Side-chain changes in a minibinder against a PIN-family protein

The target was a bacterial protein of the PIN family, the putative toxin of a toxin-antitoxin system. The sequence used may represent a single domain of it.

Target sequence: MKIVLDTNVLISSILIEGSITDIALTKAEKYHDILCSDKIYGELVKALMLPKFDKYISRYRRKKFMESFENRATFVKVEEVINACRDPKDNMFLELAVSAKADLIITGDKDLLELNPFRGTQIISPKEFIEQI

The binder was a helical protein of 86 residues.

Starting binder sequence: SYARRVARLIDEIYRKVRKLKDEELMEAYRAARRAERAGRVREAIERLRYLHRKLQVFVLMYGSKLAEKIVPIAQRAVEAAERLAQ

In silico complex, binder last:
């Protein structure tokens, strides 16, 4: 399946080995096609630069995560403009999903989950993804 | 023209990237330059997008102020190359 992962799911997967988000990312990497856009990639880098992570994730570990993610993801040119989210930063996940005809968006964000389904894309939690996909 | 703009932006990238003394970034630059000189516009776009991502990771790893200045230049080169392809 073609899958879009919320940046918070990706960051959480690094912070806690064996977490639900770590298990979800591992499953997506092994059995599915993870999608990314240049905009999502840049926002993920910005989020990982936040000082609050300095105690938990070394700069080297952040670099290796970004390299691994880039090597496993399929990069898609986003051609859609979407204004559906309460938080405008979250529109980028919908824009990627519609542009790539993604099957799933995986997120813990209640505002995104409430938009399920979105133009043929299912929006589900990491727990739902692990249990049902 | 967009072709001349792309060439000029790649020149500006070179003058700064070489100062970072990073072989991975230099190889990414060289791949983009080769595609641009060969007129392989769609490949040049992909090589510049790759370079743009690697510069962002370089900033993430090292906090380099010079690399931070290159990031928007690489982004503009991608945009100009995309318009050249249209």
């Amino acid at each position: 399946m073609k899958i879009v992962l919320d940046t918070n799911v990706l960051i959480s997967s690094i912070l806690i080995e064996g977490s639900i988000t770590d298990i979800a990312l591992t499953k997506a990497e092994k059995y599915h096609d993870i999608l990314c856009s240049d905009k999502i990639y840049g926002e993920l880098v910005k989020a990982l630069m936040l000082p609050k992570f300095d105690k938990y994730i070394s700069r080297y570990r952040r670099k290796k995560f970004m390299e691994s993610f880039e090597n496993r993801a399929t990069f898609v040119k986003v051609e859609e403009v979407i204004n559906a989210c309460r938080d405008p930063k979250d529109n980028m996940f919908l824009e990627l999903a519609v542009s790539a005809k993604a099957d799933l968006i995986i997120t813990g964000d209640k505002d995104l989950l409430e938009l399920n389904p979105f133009r043929g894309t299912q929006i589900i939690s990491p727990k739902e993804f692990i249990e049902q996909i | 023209s967009y072709a001349r703009r792309v060439a000029r932006l790649i020149d500006e990238i070179y003058r700064k990237v070489r100062k970072l003394k990073d072989e991975e970034l230099m190889e990414a630059y060289r791949a983009a330059r080769r595609a641009e000189r060969a007129g392989r516009v769609r490949e040049a776009i992909e090589r510049l997008r790759y370079l743009h991502r690697k510069l962002q990771v370089f900033v993430l790893m090292y906090g380099s102020k010079l690399a931070e200045k290159i990031v928007p230049i690489a982004q503009r080169a991608v945009e100009a190359a995309e318009r050249l392809a249209q």

The site on the target was mostly helical. It included the nonpolar or aromatic Tyr41, Val45, Leu48, Met49, Tyr60 and Phe75, the acidic Asp38, Glu67 and Glu70, and the basic Arg59, Arg62 and Lys63. The binder met it chiefly through its third helix. All structures and effects on binding were computed, and none was measured. Each variant was made by mutating the best binder so far, called the reference, and was compared with it.

1. The G63L variant was evaluated against the starting reference, and its predicted binding was judged worse. Binder Gly63 lay in the loop after the third helix, just grazing target Arg59. With leucine there, the complex could not be modelled reliably. Glycine can adopt backbone angles that are costly for other residues, so the loop may have needed its flexibility or its small size.

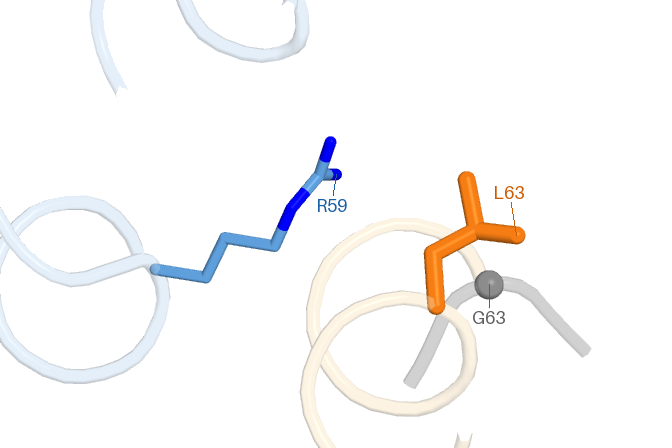
G63L near target Arg59, with the old side chain in gray, the new one in orange and target residues in blue. Only one of the repeated predictions is pictured each time, with dashes for its possible hydrogen bonds; a bond that most other predictions lack is treated as absent in the text.

2. Given R49K, the variant was expected to fall short of the reference in binding the target. Binder Arg49, on the third helix, had formed a salt bridge with target Asp38, whereas the lysine variant had no dependable placement on the target. Lysine keeps the positive charge but is shorter and offers fewer hydrogen bonds, which may have mattered in this starting background.

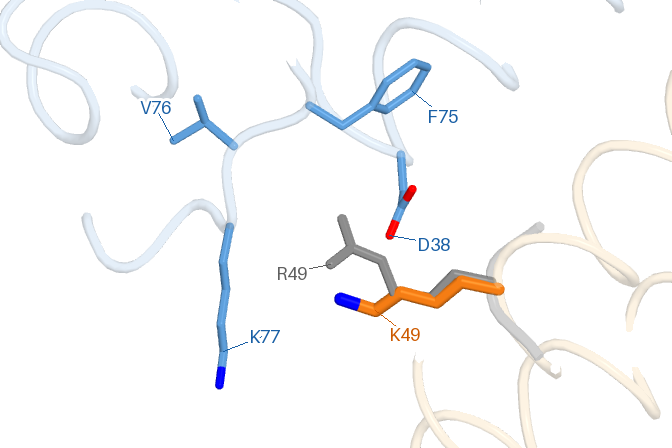
R49K with target Asp38, Phe75, Val76 and Lys77.

3. For M61F with Y62F, the predicted effect on binding was unfavorable. At the end of the binder's third helix, Met61 had rested against target Arg59, Tyr60 and Lys63, while Tyr62 had no consistent partner. One mutation replaced a flexible chain with a rigid ring, and the other removed a hydroxyl group. The resulting complex was too uncertain to interpret, and neither could be blamed individually.

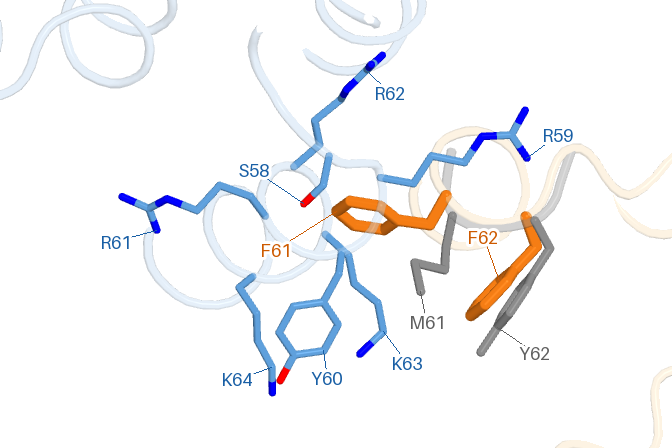
M61F and Y62F laid onto the reference pose, with target residues including Arg59, Tyr60 and Lys63.

4. When R53W was made, the model suggested poorer binding. Binder Arg53, in the third helix, had done two jobs: it paired with target Asp38 and Glu70, and it lay against target Tyr41 and Phe75. Tryptophan might suit aromatic neighbors, but it is bulky and cannot form salt bridges. No credible binding arrangement emerged, consistent with a need for arginine's charge and reach.

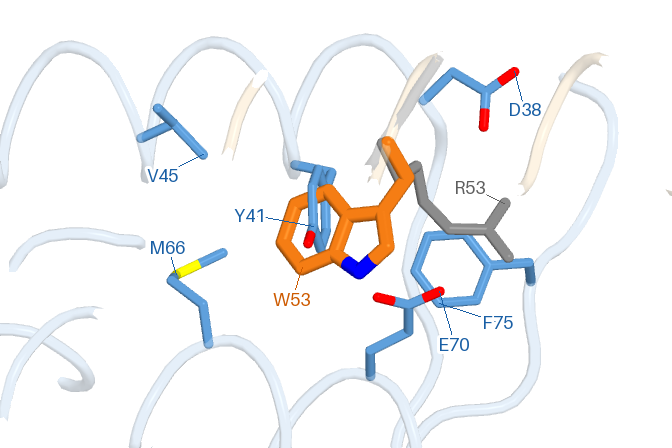
R53W laid onto the reference pose, with target residues including Asp38, Tyr41, Glu70 and Phe75.

5. V57D weakened predicted binding to the target. Binder Val57, one helical turn beyond Arg53, had packed against target Lys63. An aspartate might seem a natural partner for that lysine, yet the variant could not be positioned with any certainty. Valine probably used the hydrocarbon part of the lysine side chain, where a short, charged group would be costly to bury.

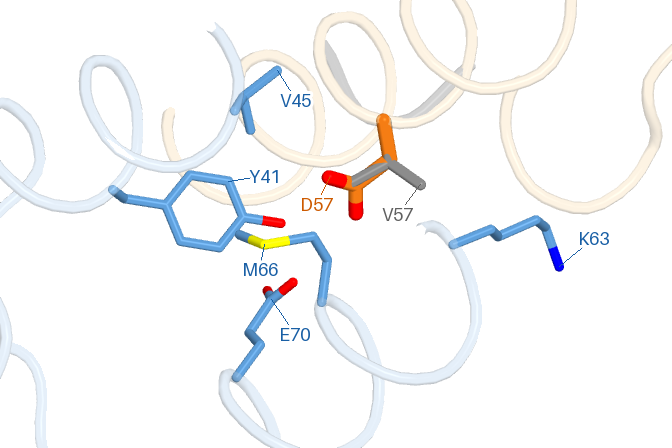
V57D laid onto the reference pose, with target Tyr41, Val45, Lys63, Met66 and Glu70.

6. Introducing Y62H and E68D gave much tighter predicted binding. Binder Tyr62 had made no lasting contact, and His62 only brushed target Arg59. Position 68, on the binder's fourth helix, had no regular partner as either glutamate or aspartate. These contacts did not explain so large a gain, and the two mutations were not tested separately. Both were carried into the new reference.

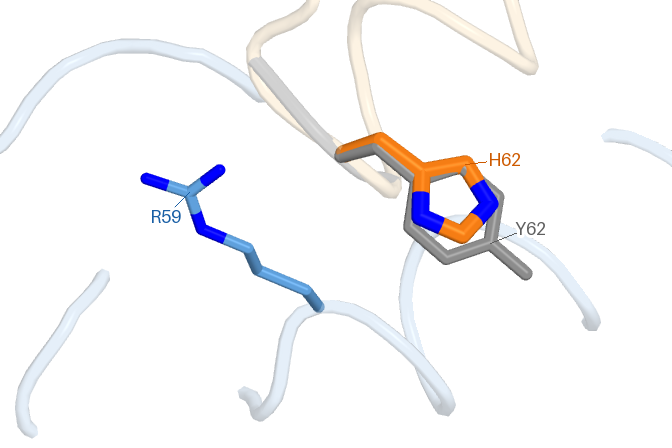
Y62H beside target Arg59.

7. On comparison with the new reference, the R53E variant was predicted to bind far worse. Binder Arg53 had been lying against target Tyr41 and Phe75 while forming a salt bridge with target Glu70. The glutamate variant yielded no trustworthy complex. The charge reversal presumably replaced attraction with repulsion in an acidic part of the site.

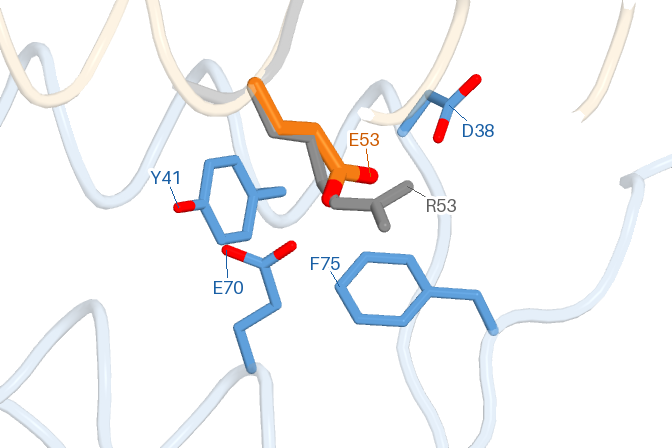
R53E laid onto the reference pose, with target Asp38, Tyr41, Glu70 and Phe75.

8. With M61Y, the variant was expected to surpass the reference in binding by a wide margin. Binder Tyr61 touched the same target residues as the methionine had: Arg59, Tyr60 and Lys63. The gain therefore seemed to come from a better fit to existing partners. A tyrosine ring offers a broad face to aromatic groups and long basic side chains, and its hydroxyl tolerates water. Phenylalanine had not helped in variant 3, but it came with a second mutation and a different background, so the hydroxyl's role remained open. M61Y joined the reference.

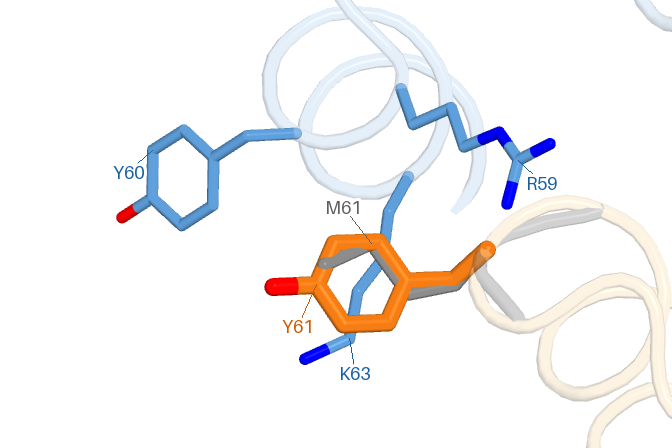
M61Y with target Arg59, Tyr60 and Lys63.

9. The computed effect of R49K with V78I was about neutral for binding. Binder Lys49 kept the salt bridge that arginine had made with target Asp38, and position 78, on the binder's fourth helix, had no steady partner before or after. In contrast to variant 2, lysine appeared to be tolerated, perhaps because the rest of the interface had improved. The reference was unchanged.

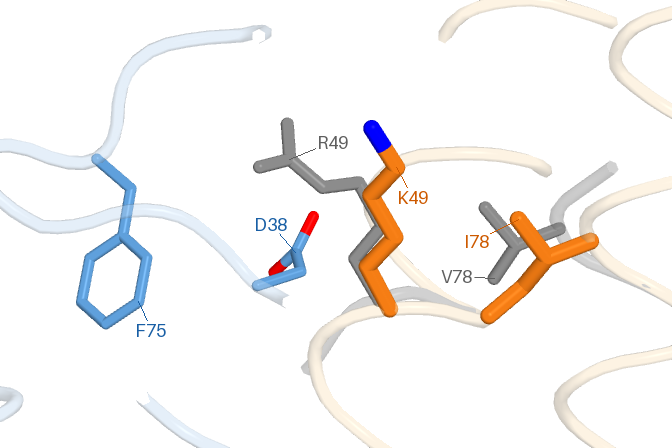
R49K and V78I, with target Asp38 and Phe75.

10. When G63L was made in this reference, the predicted binding was much poorer. Binder Gly63 had again only skimmed target Arg59, and leucine again left the binder's placement unresolved. The mutations adopted at neighboring positions 61 and 62 had evidently not made the loop more accommodating.

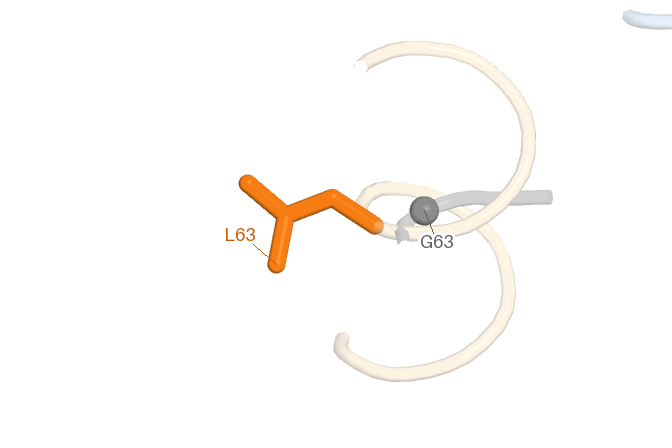
G63L, with no target residue close enough to be drawn.

11. R49K together with A85L left predicted binding essentially unchanged. Binder Lys49 preserved the salt bridge to target Asp38 and also lay snugly against that residue. Position 85, near the end of the binder's fourth helix, did not engage the target as alanine or leucine. The closer contact brought no evident benefit, and neither mutation was retained.

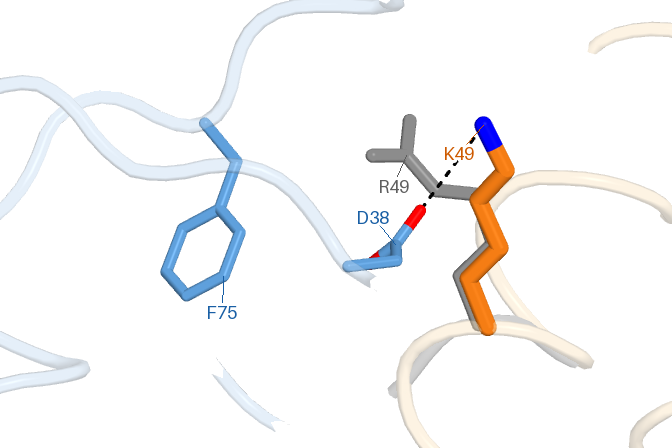
R49K with target Asp38 and Phe75.

12. Introducing L60F and H62T led to far looser predicted binding. Binder Leu60, in the third helix, had nestled against target Leu48, Met49 and Arg62, while binder His62 lightly touched target Arg59. The variant gave no reliable structure of the complex. Phenylalanine may have been too large for the leucine's niche, and the β-branched threonine may have disturbed the helix end, but their effects could not be separated.

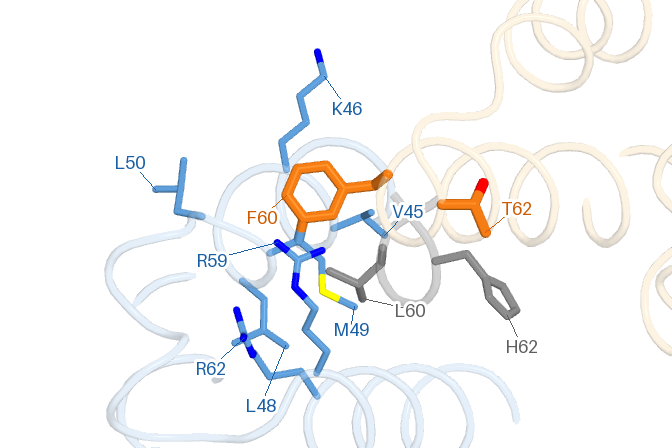
L60F and H62T, with target residues including Val45, Leu48, Met49, Arg59 and Arg62.

13. The variant carrying R49K and Y61R was judged by the model to bind far worse than the reference. Neither the bridge from binder position 49 to target Asp38 nor the packing at binder position 61 could be confirmed, because the whole arrangement became uncertain. Since Lys49 had been tolerated in variants 9 and 11, Y61R was the likelier cause. It removed the ring and brought a positive charge toward target Arg59 and Lys63.

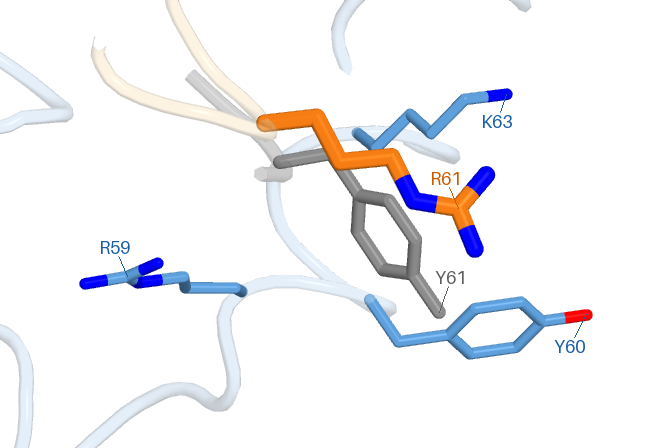
Y61R with target Arg59, Tyr60 and Lys63.

14. Given R49K and L84E, the variant was expected to fall well short of the reference in binding. Binder Lys49 maintained the salt bridge with target Asp38, and position 84 had no persistent target contact as leucine or glutamate, so the contacts did not account for the loss. One possibility was that Leu84 helped hold the fourth helix against the rest of the binder, a role poorly suited to a charged residue.

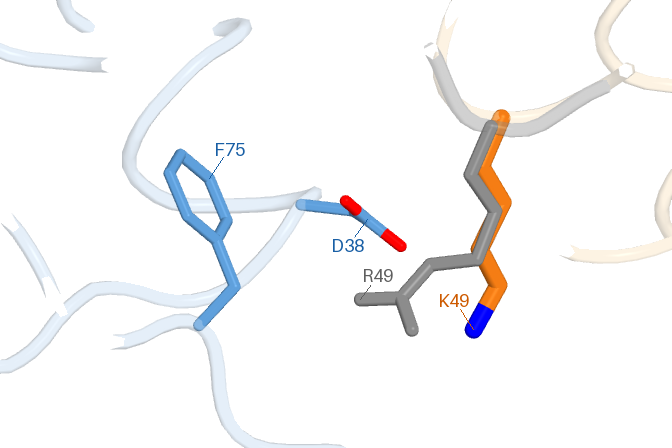
R49K with target Asp38 and Phe75.

15. For R53H with Y61E, the predicted effect on binding was strongly unfavorable. Binder Arg53 had contacted target Tyr41, Glu70 and Phe75, and binder Tyr61 had contacted target Arg59, Tyr60 and Lys63. With both replaced, no convincing complex was found. Histidine is shorter than arginine and mostly uncharged at neutral pH, while glutamate lacks tyrosine's flat surface. Either change could have contributed.

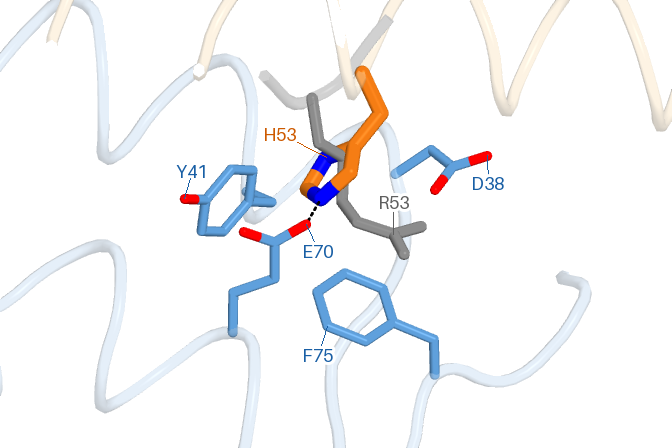
R53H with target Asp38, Tyr41, Glu70 and Phe75.

16. When Y61E and Q86R were made together, binding was predicted to be much poorer. Binder Glu61 stayed against target Lys63 and formed a salt bridge with it, but lost the tyrosine's contacts with target Arg59 and Tyr60. The binder's terminal residue, 86, had no stable partner in either form. Although Y61E was not isolated, the result suggested that an ion pair was a poor exchange for broad aromatic packing.

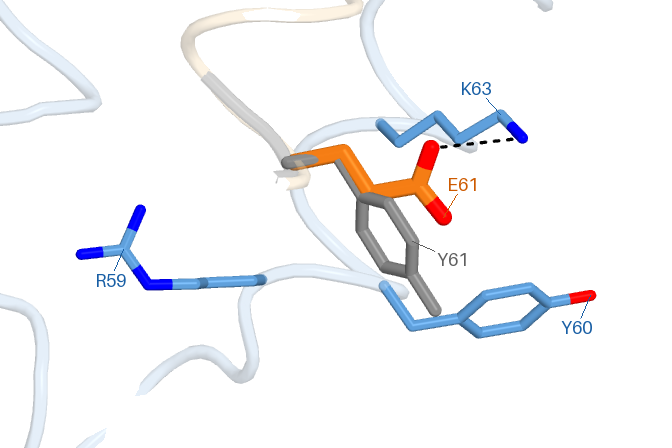
Y61E with target Arg59, Tyr60 and Lys63.

17. R53E combined with Q56L greatly weakened predicted binding. Binder Arg53 had been paired with target Glu70, and binder Gln56, also on the third helix, had leaned on target Val45. The variant's position on the target could not be established. R53E alone had caused a large predicted loss in variant 7, so little could be learned about leucine at position 56, except that it did not rescue the charge reversal.

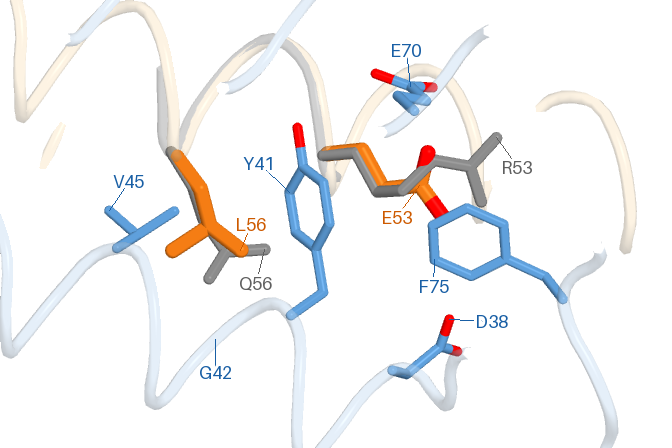
R53E and Q56L laid onto the reference pose, with target residues including Asp38, Tyr41, Val45 and Glu70.

18. Introducing R49K and Y50K produced tighter predicted binding. Binder Lys49 kept the salt bridge with target Asp38 and packed against it. Next along the helix, binder Lys50 made only glancing contact with target Glu70, as the tyrosine had, and binder Lys54 lost its salt bridge to that glutamate. The contacts thus gave no clear explanation. Extra positive charge near the target's acidic patch may have helped, but Y50K was never tested alone. Both mutations entered the reference.

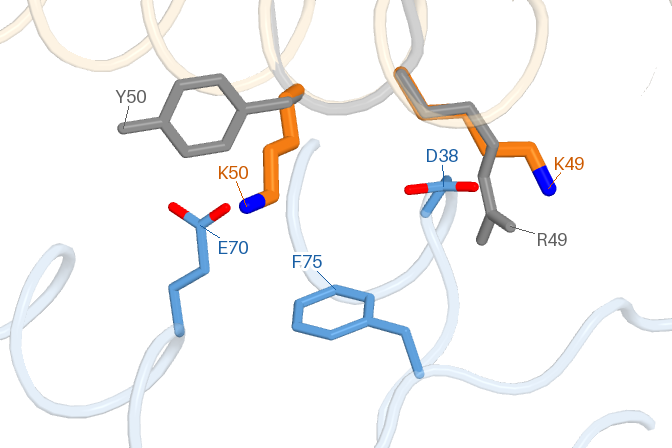
R49K and Y50K, with target Asp38, Glu70 and Phe75.

19. The G63L variant of this reference was assessed, and its predicted binding was far worse. Binder Leu63 lost the glycine's faint contact with target Arg59, and the interface shifted. Binder Lys50 gained packing and a salt bridge with target Glu70, and binder Val57 reached target Val45. However, binder Lys49 lost its bridge to target Asp38, binder Gln56 left target Val45, and binder Leu60 left target Leu48. The loop residue thus appeared to influence how the whole helix was seated.

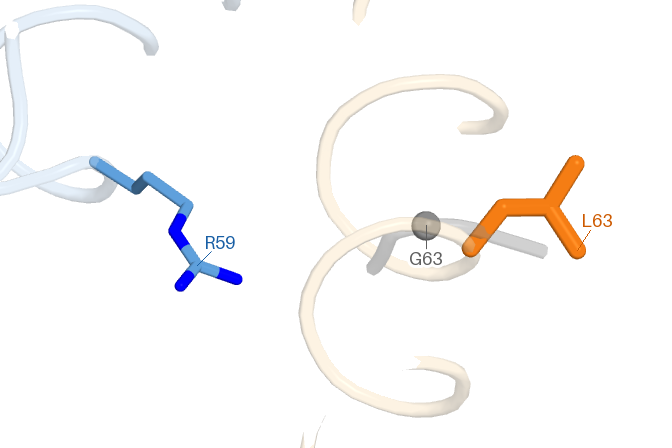
G63L near target Arg59.

The best design overall was variant 18, which carried R49K, Y50K, M61Y, Y62H and E68D. It was predicted to bind far better than the starting binder, and its interface was modelled with confidence.

Final binder sequence: SYARRVARLIDEIYRKVRKLKDEELMEAYRAARRAERAGRVREAIERLKKLHRKLQVFVLYHGSKLADKIVPIAQRAVEAAERLAQ

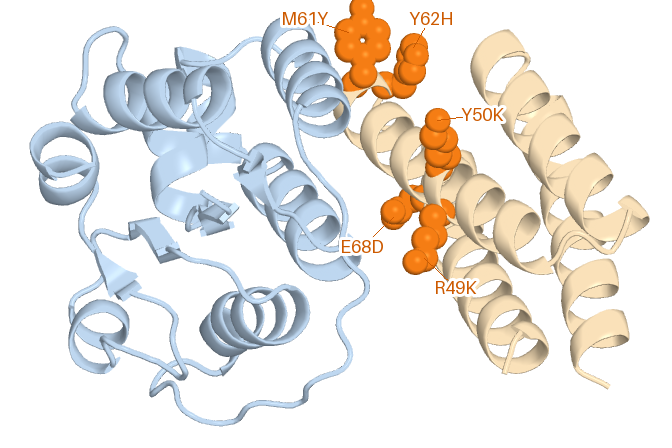
The whole final complex, with the target in pale blue, the binder in pale orange and the side chains that differ from the start as orange spheres.

The predictions favored a binder helix that presented three kinds of surface. The first was positive charge toward target Asp38 and Glu70. Binder Arg53 bridged both in the final model while lying against target Tyr41 and Phase75's ring, and every variant that replaced it fared worse. Binder position 49 served target Asp38 with arginine or, in the improved backgrounds, lysine, and Lys50 accompanied a further predicted gain.

The second was a set of mostly aliphatic side chains in the middle of the site. Binder Leu60 met target Val45, Leu48, Met49 and Arg62, and made a backbone hydrogen bond to target Arg59. Around it, binder Val57 covered target Tyr41 and Lys63, binder Val59 met target Met49, and the polar binder Gln56 rested on target Val45. The third was tyrosine at binder position 61, against target Arg59, Tyr60 and Lys63, the only single mutation that improved predicted binding.

Beyond these contacts, the predictions favored keeping binder Gly63 and the pair His62 and Asp68. They disfavored tryptophan or glutamate at binder position 53, aspartate at 57 and leucine at 63. On the weaker evidence of paired mutations, they also argued against phenylalanine at 60, a charged residue at 61 and glutamate at 84.